Minibinder variants against a Bacteroidota DNA-binding protein

A lone phenylalanine stood in the middle of the binding site on the target, a DNA-binding protein from Bacteroidota. It was the site's only aromatic residue, set in a helical surface rich in leucine. All structures described here, and the effects of all mutations, were inferred from computational prediction rather than measured.

Target sequence: MAISIITKEDLQQFKIELLEGIKELLLVRTTQQKLWLRTSEVKELLNISSGTLQNLRINGTLSYTKIGGLLYYNYKDIEKLLMKSK

Starting minibinder, 93 residues: SPLTMAEILRELRRILRNFRRRARRKLREVQAGMHAEILGSEAGRQREIRFLKAILRLIAHTLAVLNRYERDPQAVTFGELNAIMRQLDRILQ

That phenylalanine, target Phe14, lay between a loop carrying Ile5 and Ile6 and a helical stretch carrying Leu18, Ile22, Leu25, Leu26 and Arg29. The binder met this surface with three helices and their connecting loops. Each trial mutated the binder and was compared with the reference, meaning the best design so far, which at first was the starting design.

1. Leucine 66, in binder helix 2, was mutated to tryptophan. The leucine had only grazed target Leu25. In the prediction, the variant looked like a worse binder than the reference, and it was dropped. It could not be placed reliably on the target, so its contacts were unknown. The bulky indole may have lacked room, since a position with little target contact can still be crowded.

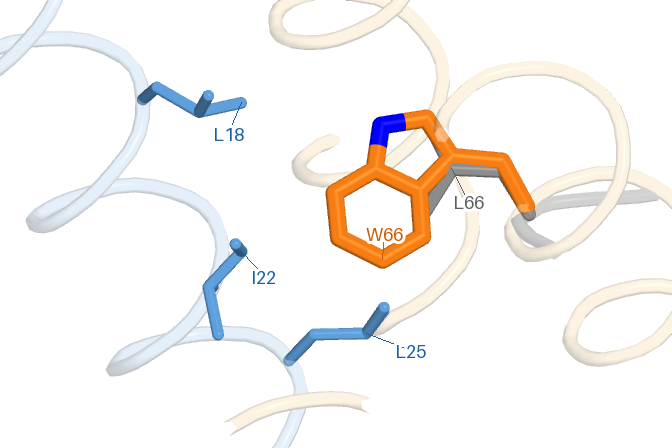
Leucine 66 (gray) to tryptophan (orange), overlaid on the reference pose, with target Leu18, Ile22 and Leu25 in blue. The close-ups each come from a single predicted structure, whose polar contacts are dashed; the text follows the consensus of the predictions, so the two can differ.

2. Phenylalanine 78, in binder helix 3, was mutated to methionine. Its ring had rested against target Leu26 and Arg29. If tested, the variant was expected to come out about level with the reference, and it was not kept. Met78 held on to target Leu26 but no longer reached Arg29, suggesting that a flexible hydrophobic chain could do most of the ring's work.

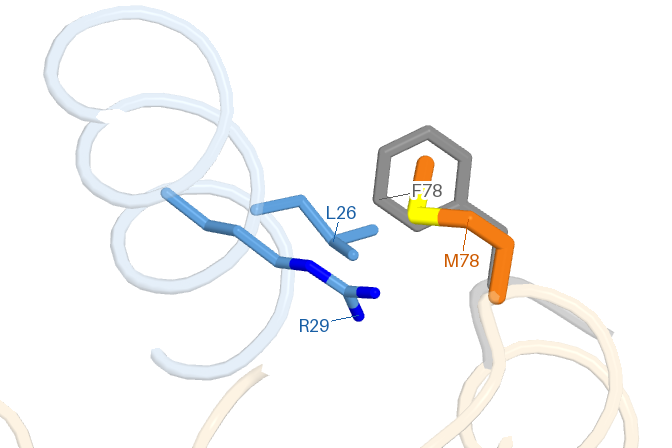
Phenylalanine 78 to methionine, with target Leu26 and Arg29.

3. Isoleucine 38, in the loop after binder helix 1, was mutated to glutamate. It had touched target Ile3 and Ile5. Predicted recognition of the target was about equal to that of the reference, which stayed in place. Glu38 only brushed target Ile5, and binder Arg22 stopped packing against target Asp10. The hydrophobic contacts of this loop position apparently contributed little.

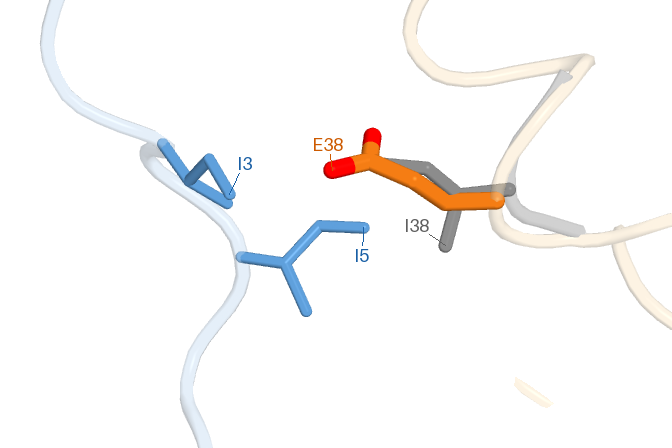
Isoleucine 38 to glutamate, with target Ile3 and Ile5.

4. Histidine 35, in the same binder loop, was mutated to tyrosine. It had leaned on target Ile5. The model suggested that affinity remained about where it was, and the histidine was retained. Tyr35 met the same isoleucine, so one ring seemed to substitute for the other. Elsewhere, the backbone of binder Pro73 lost its hydrogen bond to target Arg29.

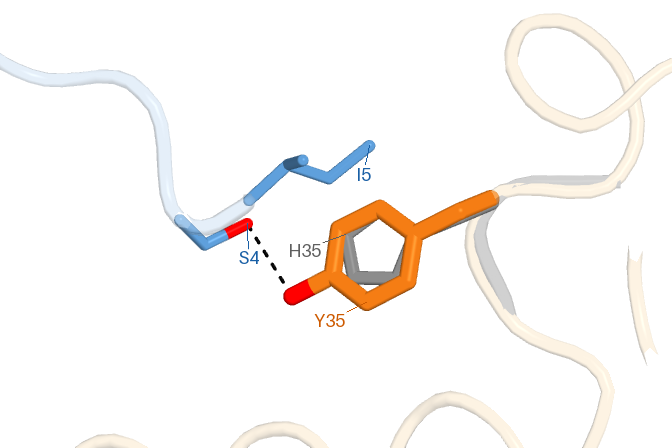
Histidine 35 to tyrosine, with target Ser4 and Ile5.

5. Phenylalanine 19, in binder helix 1, was mutated to isoleucine. It had nestled among target Ile6, Asp10, Leu11 and Phe14. The calculation suggested poorer binding, and the mutation was discarded. No dependable model of the complex emerged. A shorter, branched side chain probably could not span the target's loop and helix as the flat ring had.

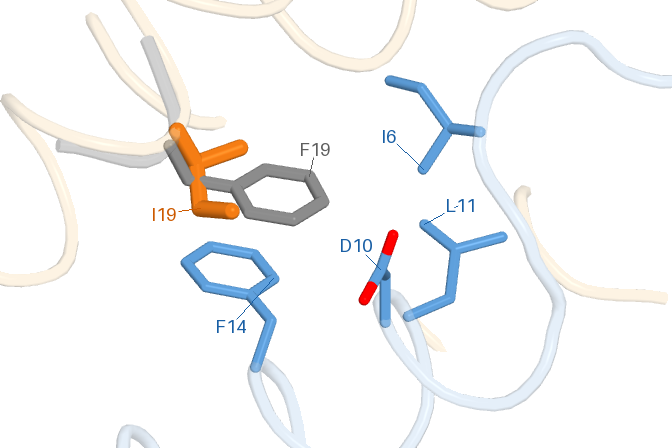
Phenylalanine 19 to isoleucine, overlaid on the reference pose, with target Ile6, Asp10, Leu11 and Phe14.

6. This trial combined leucine 16 to threonine, leucine 66 to tyrosine and phenylalanine 78 to tyrosine, one in each binder helix. Leu16 had contacted target Phe14 and Leu18, Leu66 had grazed target Leu25, and Phe78 had covered target Leu26 and Arg29. The predicted binding outcome against the reference was a loss, and none was kept. The binder's placement was too uncertain to read contacts. A polar threonine could have suited its hydrophobic neighbours poorly, and tyrosine 66 recalled the bulky ring of trial 1, but no single mutation could be blamed.

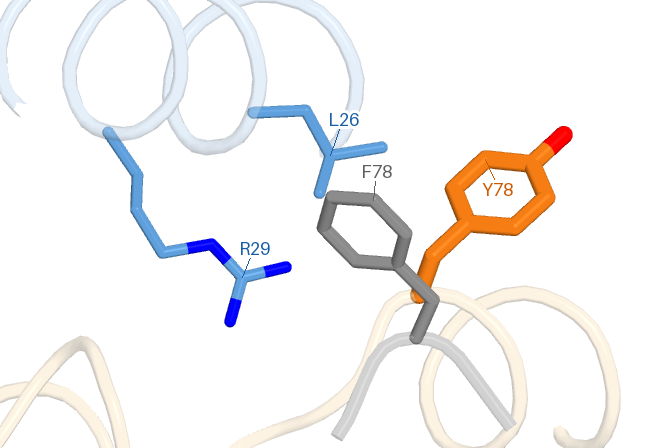
Phenylalanine 78 to tyrosine, with target Leu26 and Arg29.

7. Glutamate 48, in binder helix 2, was mutated to tyrosine. It had lain against target Ser4 and Ile5, hydrogen bonding to the serine and to the isoleucine's backbone. The modelled variant looked like a better binder and became the reference. Tyr48 packed against target Ile5 and Ile6 and hydrogen bonded to the Ile6 backbone. The pose shifted, bringing binder Lys26 and Phe51 onto target Ile6 and giving Lys26 a hydrogen bond to the target's Ser4 backbone. Binder Arg22, Ile59 and Leu92 lost packing with target Asp10, Phe14 and Lys15, respectively. Tyrosine plausibly suited this loop by offering a ring to its isoleucines and a hydroxyl to its exposed backbone.

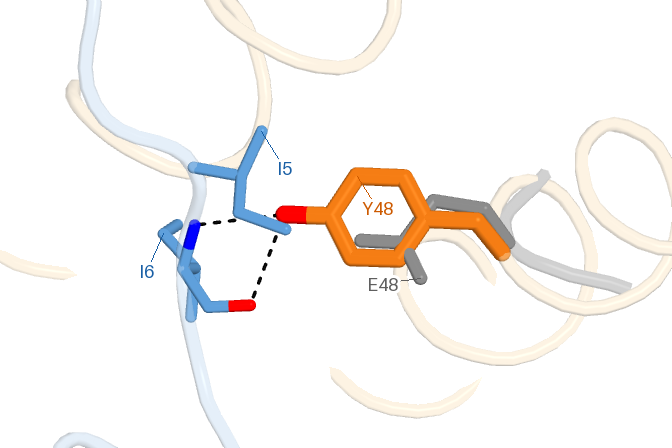
Glutamate 48 to tyrosine, with target Ile5 and Ile6.

8. Glutamate 11, in binder helix 1, was mutated to aspartate. It had made no consistent contact with the target. In a test, the variant was expected to finish roughly level with the reference, so the glutamate stayed. Asp11 did not engage the target either, and shortening the side chain while keeping its charge presumably changed little at the interface.

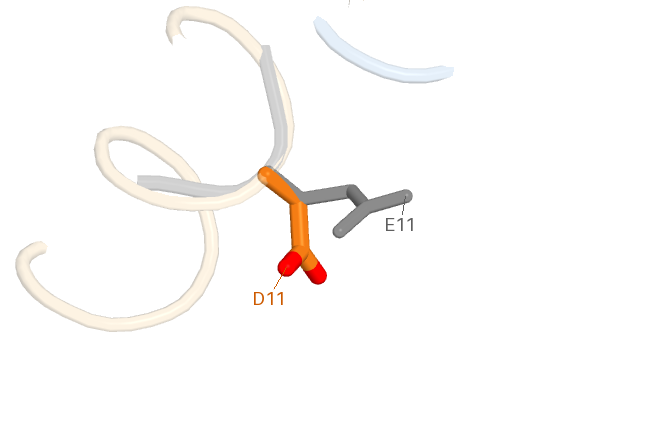
Glutamate 11 to aspartate, with no target residue near enough to be drawn.

9. Leucine 81, in binder helix 3, was mutated to phenylalanine. It had sat against target Ile22 and Leu26. Predicted recognition of the target was improved over the reference, and the mutation was carried forward. Phe81 kept both partners, while binder Phe51 gained contact with target Lys8. The larger side chain probably filled the same hydrophobic space more completely.

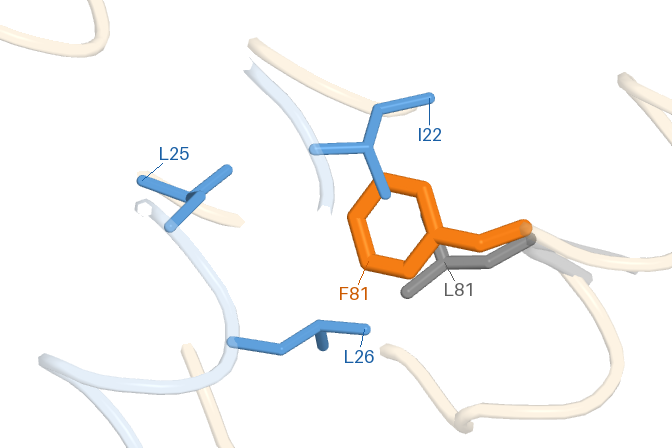
Leucine 81 to phenylalanine, with target Ile22, Leu25 and Leu26.

10. Tyrosine 69, in binder helix 2, was mutated to phenylalanine. It had packed against target Leu25 and Arg29 and hydrogen bonded to the Leu25 backbone. The model suggested higher affinity than before, and this variant took over as the reference. Phe69 lost the hydrogen bond but kept the packing. Binder Met5 now reached target Val28 and Arg29, and binder Pro73 settled against that arginine. Removing the hydroxyl may have let the surfaces close together, and its hydrogen bond may never have repaid the cost of leaving water.

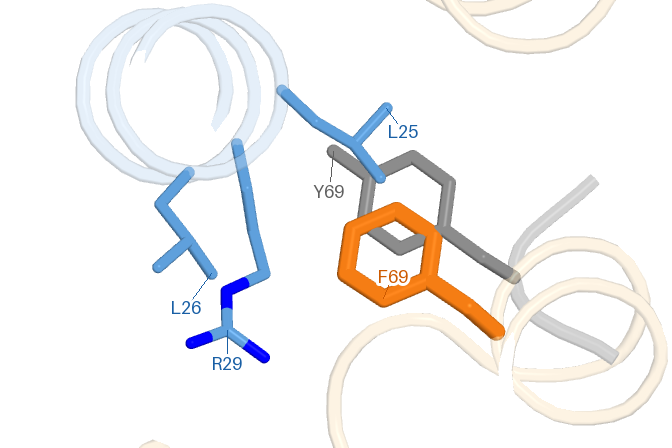
Tyrosine 69 to phenylalanine, with target Leu25, Leu26 and Arg29.

11. Isoleucine 55, in binder helix 2, was mutated to tyrosine. It had touched target Leu11. The calculation suggested far poorer binding, and the mutation was rejected. Tyr55 reached target Ile6, Leu11 and Phe14, but binder Phe19 lost target Ile6 and Leu11, and binder Leu16 lost target Leu18. The tyrosine seemed to intrude on space that helix 1 already used well, gaining contacts at its neighbours' expense.

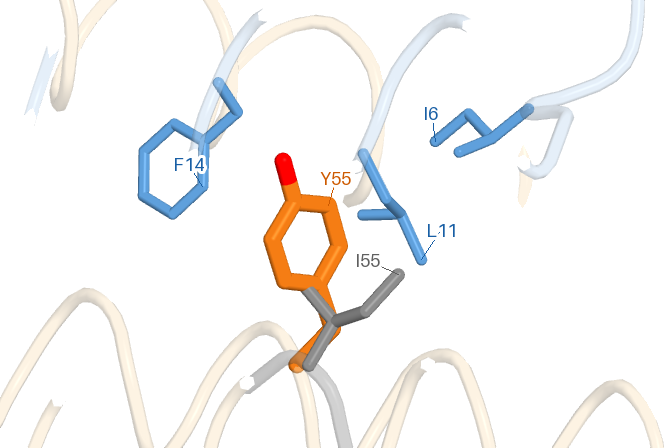
Isoleucine 55 to tyrosine, with target Ile6, Leu11 and Phe14.

12. Lysine 26, in binder helix 1, was mutated to glutamine. It had lain along target Ile5 and Ile6 and hydrogen bonded to the Ser4 backbone. Against the reference, the computed binding outcome was a wash, and the glutamine was not adopted. Gln26 touched target Ile5 and bonded to the Ile6 backbone instead, apparently an even trade.

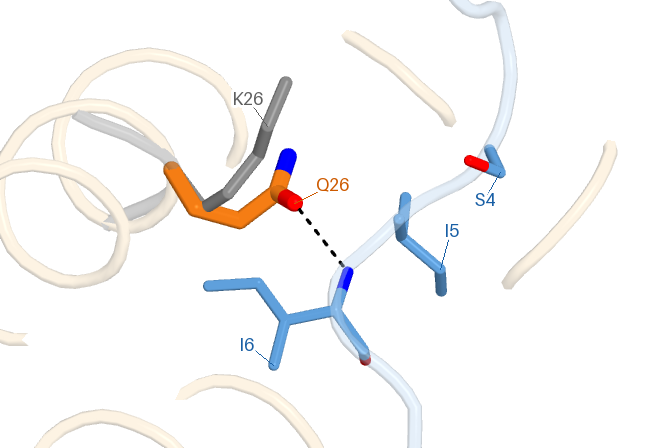
Lysine 26 to glutamine, with target Ser4, Ile5 and Ile6.

13. Leucine 92, at the end of binder helix 3, was mutated to methionine. It had contacted target Lys8, Leu11 and Gln12, with its backbone hydrogen bonded to Lys8. As modelled, the variant looked like neither a better nor a worse binder, and the reference stood. Met92 kept these interactions except the packing against Lys8, while binder Ile59 regained target Phe14. The two similarly sized hydrophobic chains seemed interchangeable here.

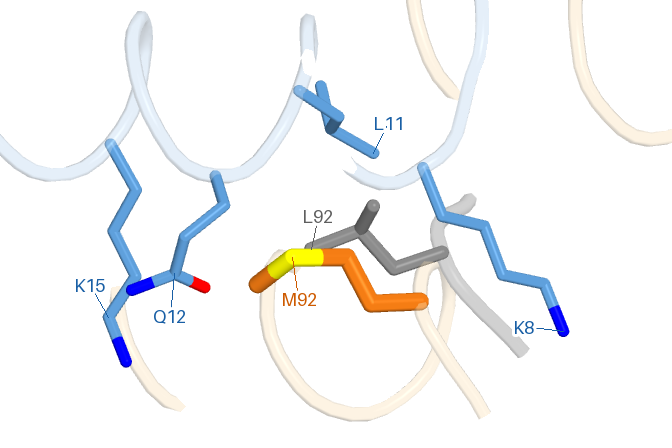
Leucine 92 to methionine, with target Lys8, Leu11, Gln12 and Lys15.

14. Leucine 58, in binder helix 2, was mutated to valine. It had only skimmed target Phe14. The variant was predicted to come out about even with the reference and was set aside. Val58 had no lasting target contact. Binder Ile59 and Thr62 picked up target Phe14 and Leu18, respectively, while binder Leu88 lost target Leu11 and binder Leu92 lost its backbone bond to target Lys8. These small changes may have cancelled.

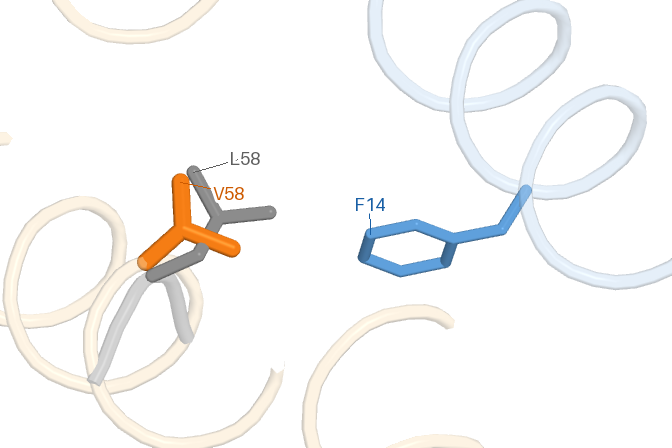
Leucine 58 to valine, with target Phe14.

15. This trial combined leucine 3 to arginine in the binder's opening loop, lysine 26 to aspartate in helix 1 and alanine 64 to asparagine in helix 2. Leu3 had brushed target Val28, Lys26 had engaged target Ser4, Ile5 and Ile6, and Ala64 had lacked a regular target partner. The predicted binding outcome was a gain, and all three entered the reference. Arg3 still only brushed target Val28, and Asn64 found no partner. Asp26 touched target Ile5 and hydrogen bonded to the Ile6 backbone, but glutamine had done likewise without benefit. The contacts therefore did not explain the gain, and no single mutation could be credited.

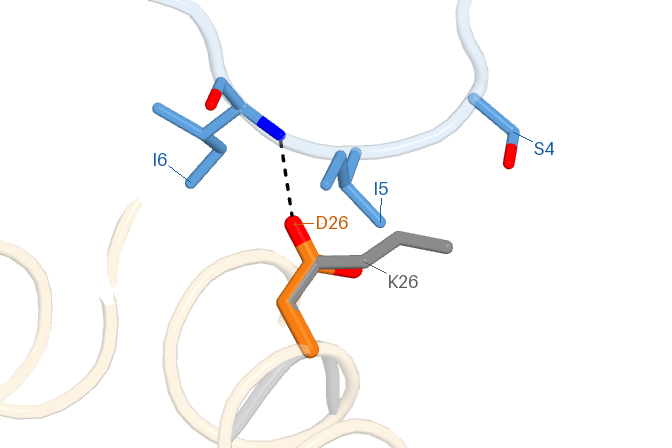
Lysine 26 to aspartate, with target Ser4, Ile5 and Ile6.

16. Leucine 88, in binder helix 3, was mutated to valine. It had packed against target Leu11, Phe14 and Lys15. The model suggested essentially unchanged affinity, and the leucine remained. Val88 lost target Phe14 but kept the other partners, while binder Leu16 and Gln74 lost packing with target Leu18 and Gln33, respectively. Helix 1 perhaps covered the target's phenylalanine well enough to make the leucine's extra reach dispensable.

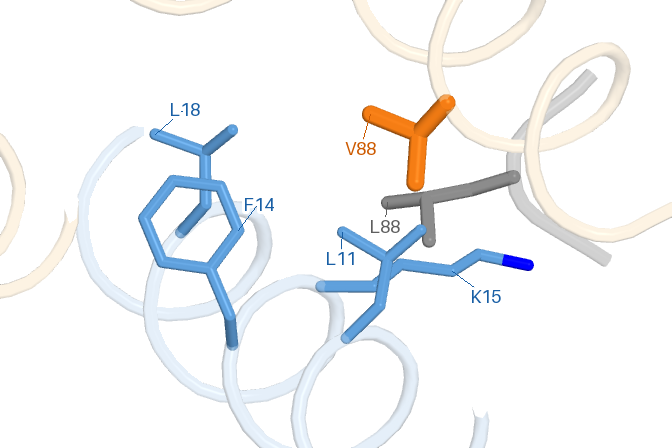
Leucine 88 to valine, with target Leu11, Phe14, Lys15 and Leu18.

The best design overall came from trial 15. It carried glutamate 48 to tyrosine, leucine 81 to phenylalanine, tyrosine 69 to phenylalanine, leucine 3 to arginine, lysine 26 to aspartate and alanine 64 to asparagine. Its interface was modelled with confidence, and its predicted binding was far better than that of the starting design.

Final sequence: SPRTMAEILRELRRILRNFRRRARRDLREVQAGMHAEILGSEAGRQRYIRFLKAILRLIAHTLNVLNRFERDPQAVTFGEFNAIMRQLDRILQ

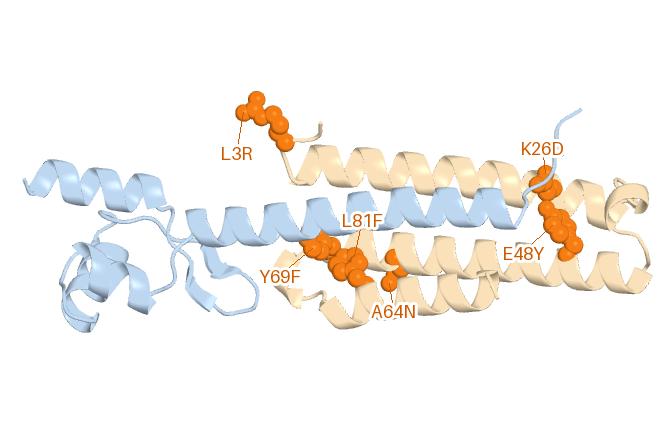
The final complex, with the target in pale blue, the binder in pale orange and side chains that differ from the start as orange spheres.

For this target, the predictions favored a long hydrophobic face with well-placed aromatic rings. At the centre, binder Phe19 bridged target Ile6, Leu11 and Phe14, supported by aliphatic side chains at binder positions 15, 16, 55 and 88. Against the target's loop they favored tyrosine at binder position 48, which combined packing with a hydrogen bond to the backbone. Against target Ile22, Leu25 and Leu26 they favored phenylalanines at binder positions 69 and 81, while positions 78 and 92 tolerated methionine. Salt bridges from binder Arg22 and Asp89 to target Asp10 and Lys15 flanked this face, although no trial mutated them. The predictions argued against replacing the ring at binder position 19 with isoleucine, placing tryptophan at 66 and, above all, crowding the centre with tyrosine at 55.